# Mutating a minibinder against SarZ

The target is SarZ, a helix-turn-helix transcriptional regulator from Bacillaceae. The site spans several helices and a connecting loop, with basic, aromatic and polar side chains.

Target sequence: MSIQQLNELYMNIYHQLRFTYQDKLTHQAVRILQTIRMEEKVHVSRIAAALGVSHNTASEHVKRLIQKGYILKQRDAADERKVYLQLTERGTTTVKQHTELDEGKLAVVMQSLSLEDQETIQAGFRLLEKQARKCFSS

The binder has 78 residues and three helices. Starting sequence: QSPLDRADRREQRQEVREAIALMERVLAAGDGGVSEADRSEARRLAFFFYNPQNNGYLEPDDPEVLEVRALARQVLAQ

Here is the predicted structure of the unmutated complex.
């Protein structure tokens, strides 16, 4: 099996097991929400850097996501002049729906398999995740 | 249409056009014509736009939506 065929398997698995319905997000909105989710104390300037845009442009994107109920502004306890961004429960749910497998669908598929086949899949995923982390540092 | 929806539709239209332009460059260039950063970005955009639900602010039969999905398939096939 080629690397391209292996990548195609991953893509097809994701396509079958992704959430069926999700809130509409632009690609930049997904990148913003995921940055806030994965990093600590994210400010608008960090969003501007992550997107490669001006601070004003990043601020406009963030403002719209606040108005949609995905982001909250939080005062930094260490420096009250600084405001950082935090995901709401809706923001967290929405970005997960755009980036993760639907665990309900995954459970249905796994439960349809023998215990031996479940163990084979789990071992394969653990090995790939371990080697990817070793090769590229998480 | 709300002002937020109009803004997001304009943003998605621009994203789609930029993605088309980048994917066309990457597909046309062979190994020496574009940077690794551009190839990596093209693959990320292709993965995003391969899912038709991710163009939800635009019409499903919009010519640019159809074009970006077709280019995404070609980028991901490489």
């Amino acid at each position: 099996m080629s690397i391209q065929q292996l990548n195609e398997l991953y893509m097809n698995i994701y396509h079958q097991l992704r959430f069926t319905y999700q809130d509409k997000l632009t690609h930049q909105a997904v990148r913003i929400l995921q940055t806030i989710r994965m990093e600590e104390k994210v400010h608008v300037s960090r969003i501007a850097a992550a997107l490669g845009v001006s601070h004003n442009t990043a601020s406009e994107h963030v403002k719209r996501l606040i108005q949609k109920g995905y982001i909250l502004k939080q005062r930094d306890a260490a420096d009250e002049r600084k405001v950082y961004l935090q995901l709401t429960e809706r923001g967290t749910t929405t970005v997960k729906q755009h980036t993760e497998l639907d665990e309900g669908k995954l459970a249905v598929v796994m439960q349809s398999l023998s215990l031996e086949d479940q163990e084979t899949i789990q071992a394969g995923f653990r090995l790939l995740e371990k080697q990817a982390r070793k090769c590229f540092s998480s | 249409q709300s002002p937020l929806d109009r803004a997001d539709r304009r943003e998605q239209r621009q994203e789609v056009r930029e993605a088309i332009a980048l994917m066309e460059r990457v597909l046309a260039a062979g190994d020496g014509g574009v940077s690794e950063a551009d190839r990596s970005e093209a693959r990320r955009l292709a993965f995003f736009f391969y899912n038709p639900q991710n163009n939800g602010y635009l019409e499903p039969d919009d010519p640019e939506v159809l074009e970006v999905r077709a280019l995404a398939r070609q980028v991901l096939a490489q």

Every structure and outcome here is computed, and none comes from measurement. Each variant is made from and compared with the template, meaning the best design so far. Mutations always refer to the binder.

## A7G and Q53P

True or false: A7G with Q53P would boost affinity? False; predicted affinity goes down, and the starting design remains the template. Binder A7 rests against target R64, while binder Q53 hydrogen-bonds to target R18 and the T20 backbone. Neither replacement keeps a steady contact, and binder G56 loses its backbone bond to target K24. Glycine may loosen the first helix and proline may constrain the loop, but their effects cannot be separated here.

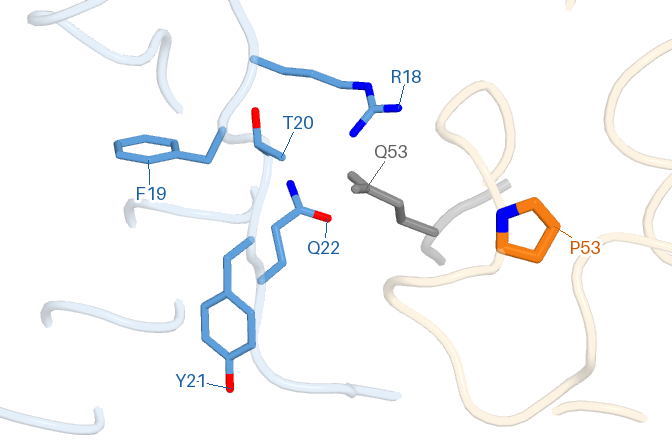
Q53P near target R18 to Q22, with the old side chain gray, the new one orange and target residues blue. Dashes in these pictures mark polar contacts in a single prediction; only those that persist from model to model count as bonds in the text.

## F48L

Plainly, does F48L help or harm binding? It harms predicted binding and is dropped. On the binder's second helix, F48 lies against target T26 and H27, whereas leucine reaches only H27. Binder F47 also slips off target Y10. A smaller, branched side chain probably covers this surface less well than a broad ring.

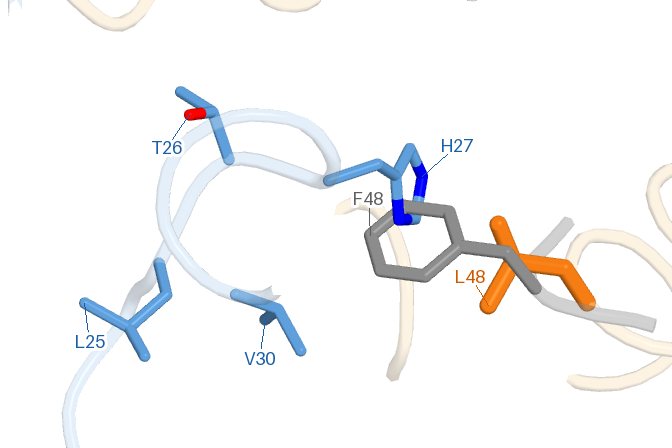
F48L beside target L25, T26, H27 and V30.

## E15D and L45P

Would you expect E15D with L45P to destabilise the complex? Yes, it is predicted to be less stable, so the template stays. Binder E15, on the first helix, hydrogen-bonds to the backbone of target H27 and Q28; aspartate merely rests against H27. Binder P45 keeps leucine's contact with target H27, but proline may distort the second helix. Either mutation could be responsible.

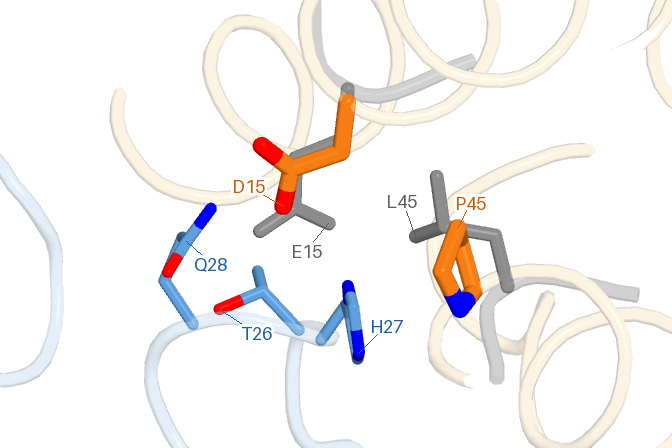
E15D and L45P near target T26, H27 and Q28.

## L45M and Y57H

How would L45M with Y57H change engagement with the target? The pair weakens modelled engagement and is discarded. In the binder's loop, Y57 lies along target K24, L25 and T26, hydrogen-bonding to the K24 backbone and to K68. Histidine retains only packing against K24. Binder M45 just grazes target H27, so both positions give something up.

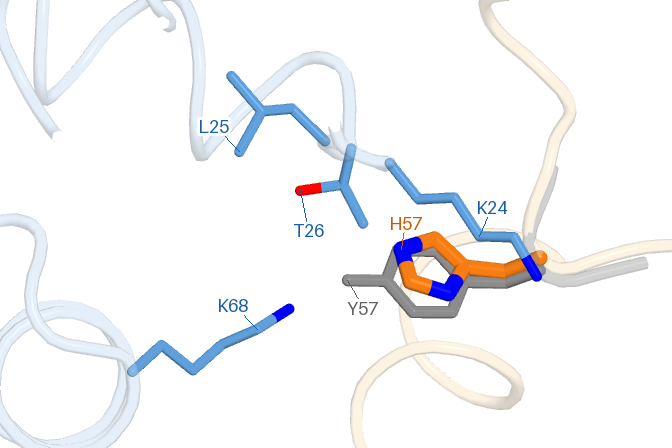
Y57H with target K24, L25, T26 and K68.

## E15D

A binder must be at least as good as the template: does E15D clear that bar? No, it is predicted to fall short. Aspartate keeps the charge but only skims target T26, H27 and Q28, without the backbone hydrogen bonds. Since this mutation stands alone, it suggests that glutamate's extra methylene is needed to bring the carboxylate within reach.

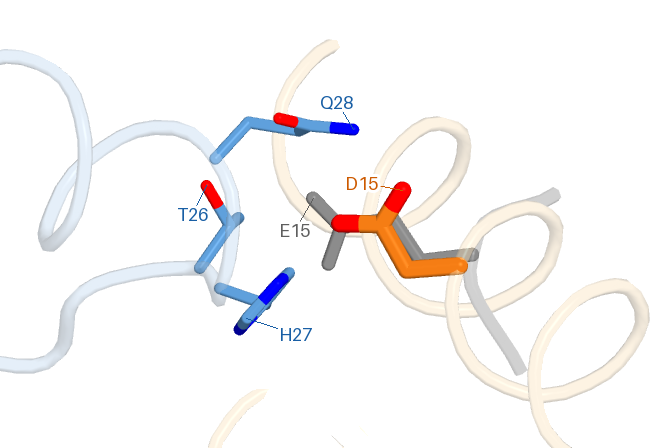
E15D facing target T26, H27 and Q28.

## E41T and Y57V

Do E41T and Y57V hurt or help binding? They hurt predicted binding greatly, and neither is kept. Threonine removes the salt bridge between the binder's second helix and target R31. Valine, lacking tyrosine's ring and hydroxyl, hardly reaches target K24 and abandons L25, T26 and K68. That looks like the larger loss, although the pairing prevents a firm verdict.

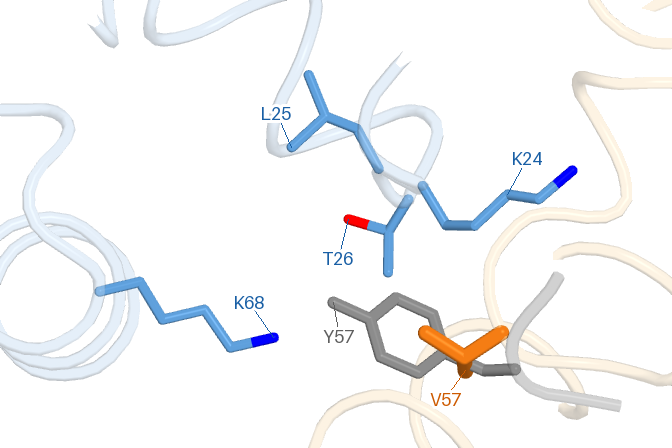
Y57V alongside target K24, L25, T26 and K68.

## D5E and Y57W

True or false: D5E with Y57W would raise affinity? False; predicted affinity falls sharply, and the template stands. Binder D5, on the first helix, only brushes target K68, while binder Y57 fits closely against the target loop. The variant cannot be placed reliably, so its contacts are unknown. Tryptophan's bulk and lack of a hydroxyl may be the trouble, but D5E cannot be excluded.

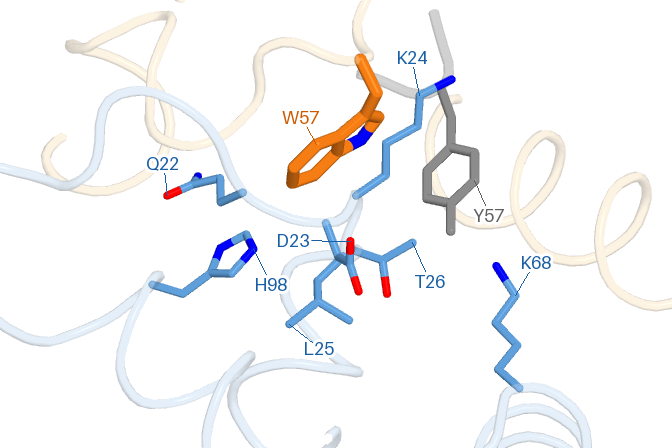
Y57W, laid onto the template's pose, near target Q22 to T26, K68 and H98.

## E15Y and F48H

Put simply, do E15Y and F48H help or harm? They severely harm predicted binding and are rejected. Both original residues meet target T26 and H27, and no dependable arrangement emerges once they are replaced. Tyrosine removes the carboxylate that bonds to the target backbone, and histidine is smaller and more polar than phenylalanine. Changing both may undermine the same patch twice.

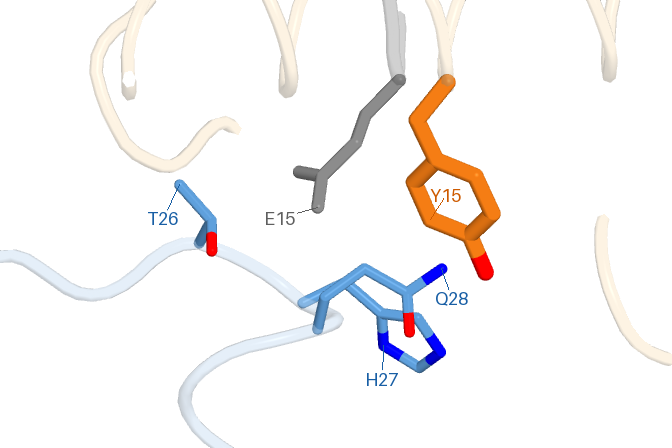
E15Y next to target T26, H27 and Q28.

## F47Y and G56R

Should F47Y with G56R destabilise the complex? Yes, computed stability drops, so both are left behind. Binder F47, on the second helix, nestles among target Y10, M11 and Y14; tyrosine keeps only M11. In the binder's loop, R56 trades glycine's bond to target K24 for packing there and bonds to the Q22 and D23 backbone. Binder E41 also loses its bridge to target R31. The new contacts apparently fail to repay these losses.

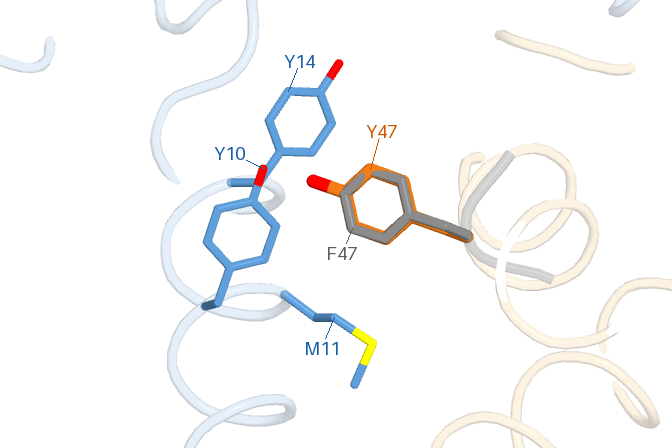
F47Y among target Y10, M11 and Y14.

## V68I

What would V68I do to engagement? It leaves predicted engagement about the same and is not adopted. Neither side chain at this third-helix position steadily touches the target. Binder Q53 swaps its bond to the target's T20 backbone for contact with Y21, with no evident net effect.

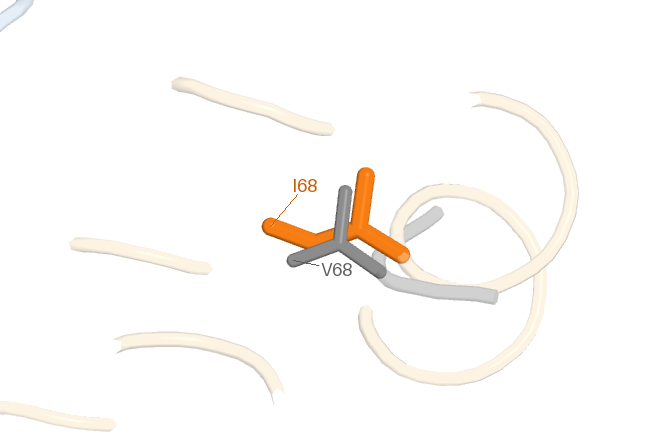
V68I, with no target residue close enough to be drawn.

## E11R and Q12M

Does the variant with E11R and Q12M at least match the template? No, its predicted binding falls short. Binder E11, on the first helix, hydrogen-bonds to target T26 and H61 and forms a salt bridge with R64. Arginine loses these bonds and brings positive charge close to that R64. Binder position 12 barely meets the target before or after, so the charge reversal is the likelier cause.

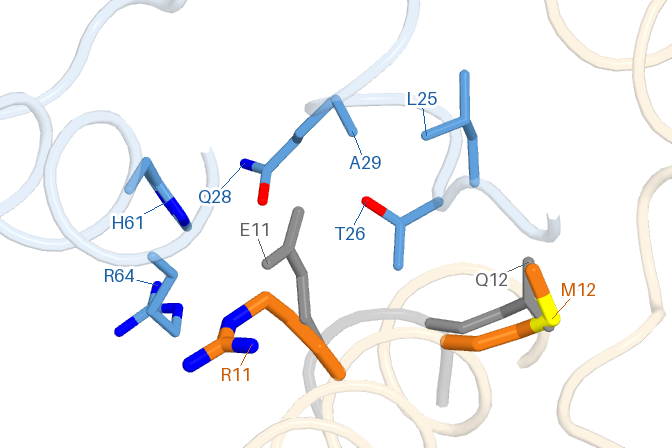
E11R and Q12M near target L25, T26, H61 and R64.

## F48M

Would you say F48M hurts or helps? It hurts modelled binding, so phenylalanine stays. Like leucine, methionine holds on to target H27 and lets go of T26. Together these single mutations suggest that hydrophobicity is not enough here, and that a broad, flat surface matters.

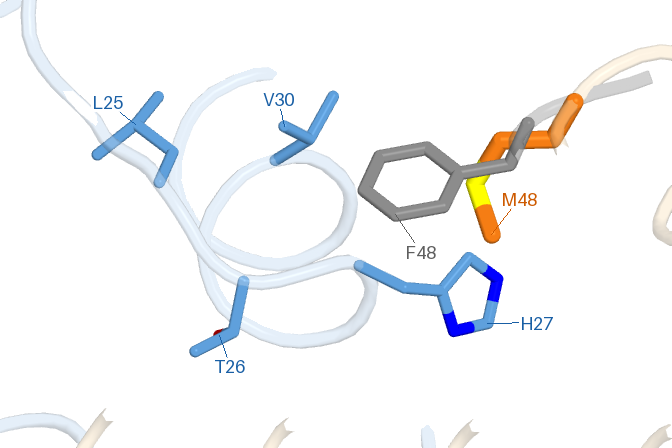
F48M beside target L25, T26, H27 and V30.

## Q53G

True or false: Q53G would improve affinity? False; predicted affinity stays roughly level, and the template is unchanged. Glycine gives up the bonds to target R18 and the T20 backbone, and binder G56 loses its bond to target K24. These bonds therefore seem dispensable. The earlier setback with A7G and Q53P more probably reflects A7G, proline's rigidity, or both.

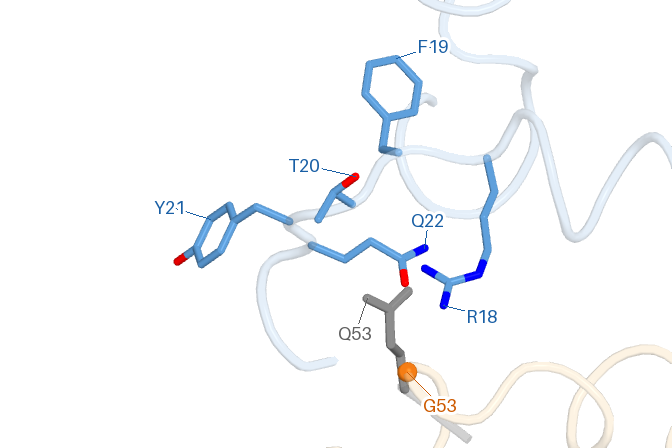
Q53G near the target loop from R18 to Q22.

## Y50L and G56Q

In plain terms, do Y50L and G56Q help or harm? They harm predicted binding substantially and are dropped. Binder Y50, on the second helix, only grazes target M11 and N12, and leucine still grazes M11. Binder Q56 loses the backbone bond to target K24, and binder N51 stops packing against target R18. These modest changes do not explain so large a fall. Perhaps the loop needs a shape that glycine adopts most easily.

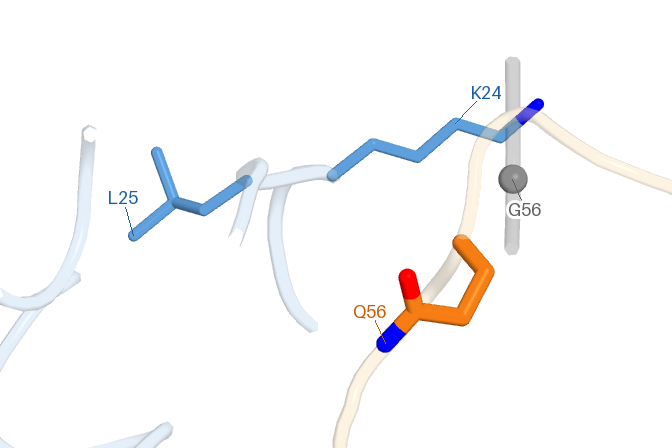
G56Q beside target K24 and L25.

## F47P and N54D

Would you expect F47P with N54D to make the complex less stable? Yes, far less stable in the prediction, so neither is kept. In the template, binder F47 meets target Y10, M11 and Y14, and binder loop residue N54 hydrogen-bonds to target Q22 and H98. The variant has no trustworthy placement. Proline removes the ring and may disrupt the helix, while aspartate replaces a hydrogen-bond donor with a charge.

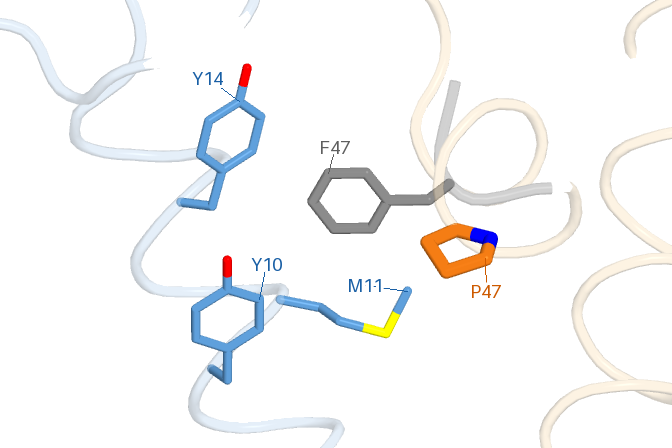
F47P near target Y10, M11 and Y14.

## Q1E and F48W

How would Q1E with F48W alter engagement? The pair strengthens predicted engagement, and this variant becomes the template. Binder W48 keeps target H27 and reaches V30 and H98, though it leaves T26, and binder G56 loses its bond to target K24. A larger hydrophobic ring probably suits this surface, consistent with the poorer leucine, methionine and histidine variants. Binder position 1 has no steady contact either way, making F48W the likelier contributor, though it is not tested alone.

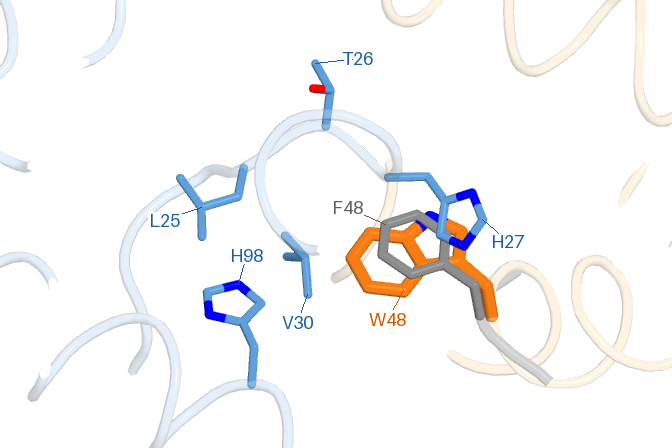
F48W with target L25, T26, H27, V30 and H98.

## D8K

Does D8K meet the bar set by the new template? No, it is predicted to fall far short. Binder D8, on the first helix, forms salt bridges with target R64 and K68. With lysine, no reliable bound arrangement is found. The natural inference is that attraction to this basic patch has turned into repulsion.

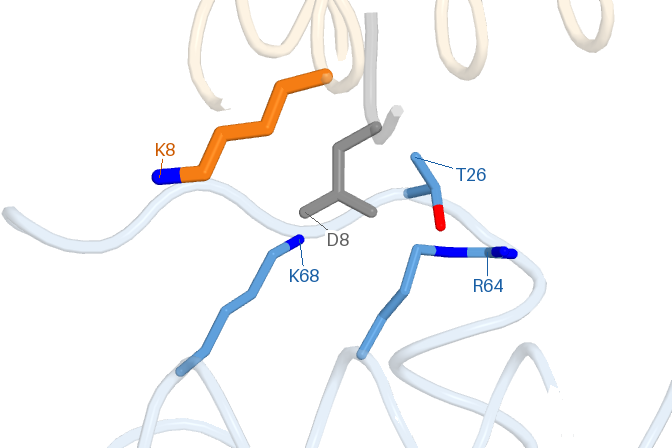
D8K near target T26, R64 and K68.

## N55L

Does N55L hurt or help binding? It helps predicted binding and joins Q1E and F48W in the template. Neither asparagine nor leucine at this loop position steadily contacts the target, but the neighbours change. Binder N51 gains a hydrogen bond to target Y21, while binder Q53 releases target R18, bonds to the F19 backbone and settles against T20. Leucine may act indirectly, by favoring a better-fitting loop shape.

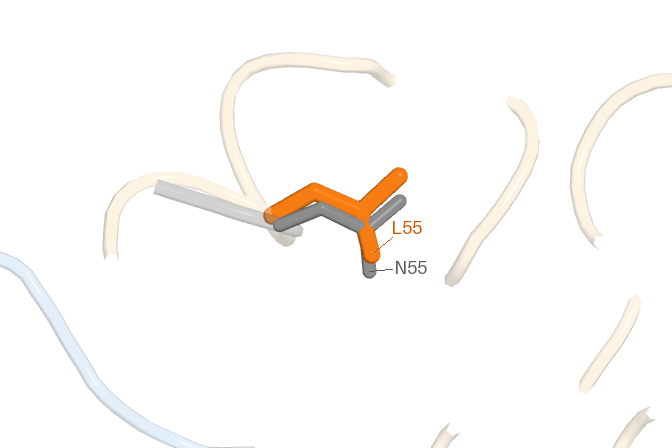
N55L, with no target residue near enough to appear.

## Q53E and Y57H

True or false: Q53E with Y57H would boost affinity? False; predicted affinity drops steeply, and the template is retained. Binder E53 gains a salt bridge with target R18 but loses the bond to the F19 backbone. Binder H57 again keeps only contact with target K24, and a salt bridge between binder D5 and target K68 disappears. Losing tyrosine plausibly outweighs the new charge pair, although Q53E may add to the cost.

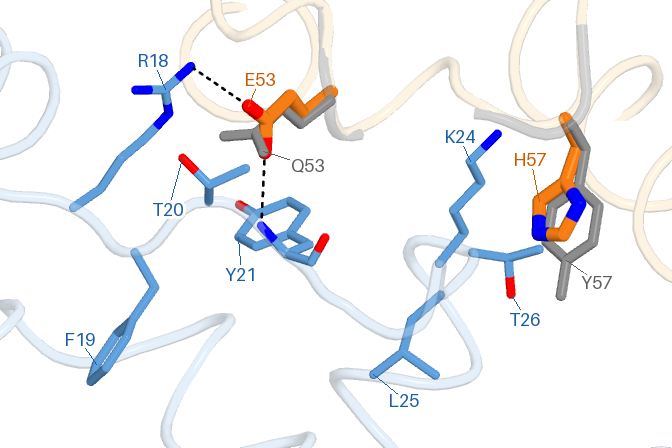
Q53E and Y57H along target R18 to Y21 and K24 to T26.

## The resulting design

The best design carries Q1E, F48W and N55L. It is predicted to bind far better than the start, with a confidently modelled interface.

Final sequence: ESPLDRADRREQRQEVREAIALMERVLAAGDGGVSEADRSEARRLAFWFYNPQNLGYLEPDDPEVLEVRALARQVLAQ

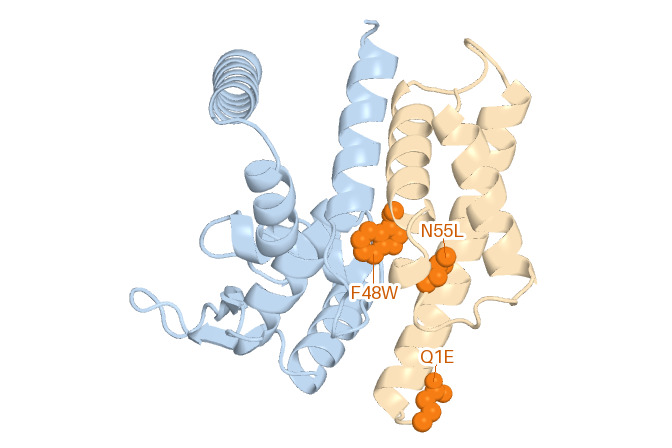
The whole final complex, with the target pale blue, the binder pale orange and the Q1E, F48W and N55L side chains as orange spheres.

## What SarZ wants from a binder

On the binder's first helix, the predictions favor acidic side chains: D8 facing target R64 and K68, E11 facing target T26, H61 and R64, and E15 reaching the target backbone at H27 and Q28. Variants that reverse the charge at 8 or 11, or shorten the side chain at 15, fare worse.

On the second helix, they favor hydrophobic rings: F47 against target M11 and Y14, and W48 against target H27 and V30. Leucine or methionine at 48 is disfavored, as are the variants that put proline into this helix.

In the binder's loop, they favor leucine at 55, glycine at 56 and tyrosine at 57, whose ring and hydrogen bonds suit target K24 to T26 and K68. Position 53 tolerates glycine, at least in the starting design. The evidence for positions 11, 47, 56 and 57 comes only from paired mutations and is less certain. Still, every variant that replaces G56 or Y57 has weaker predicted binding, so those substitutions are best avoided.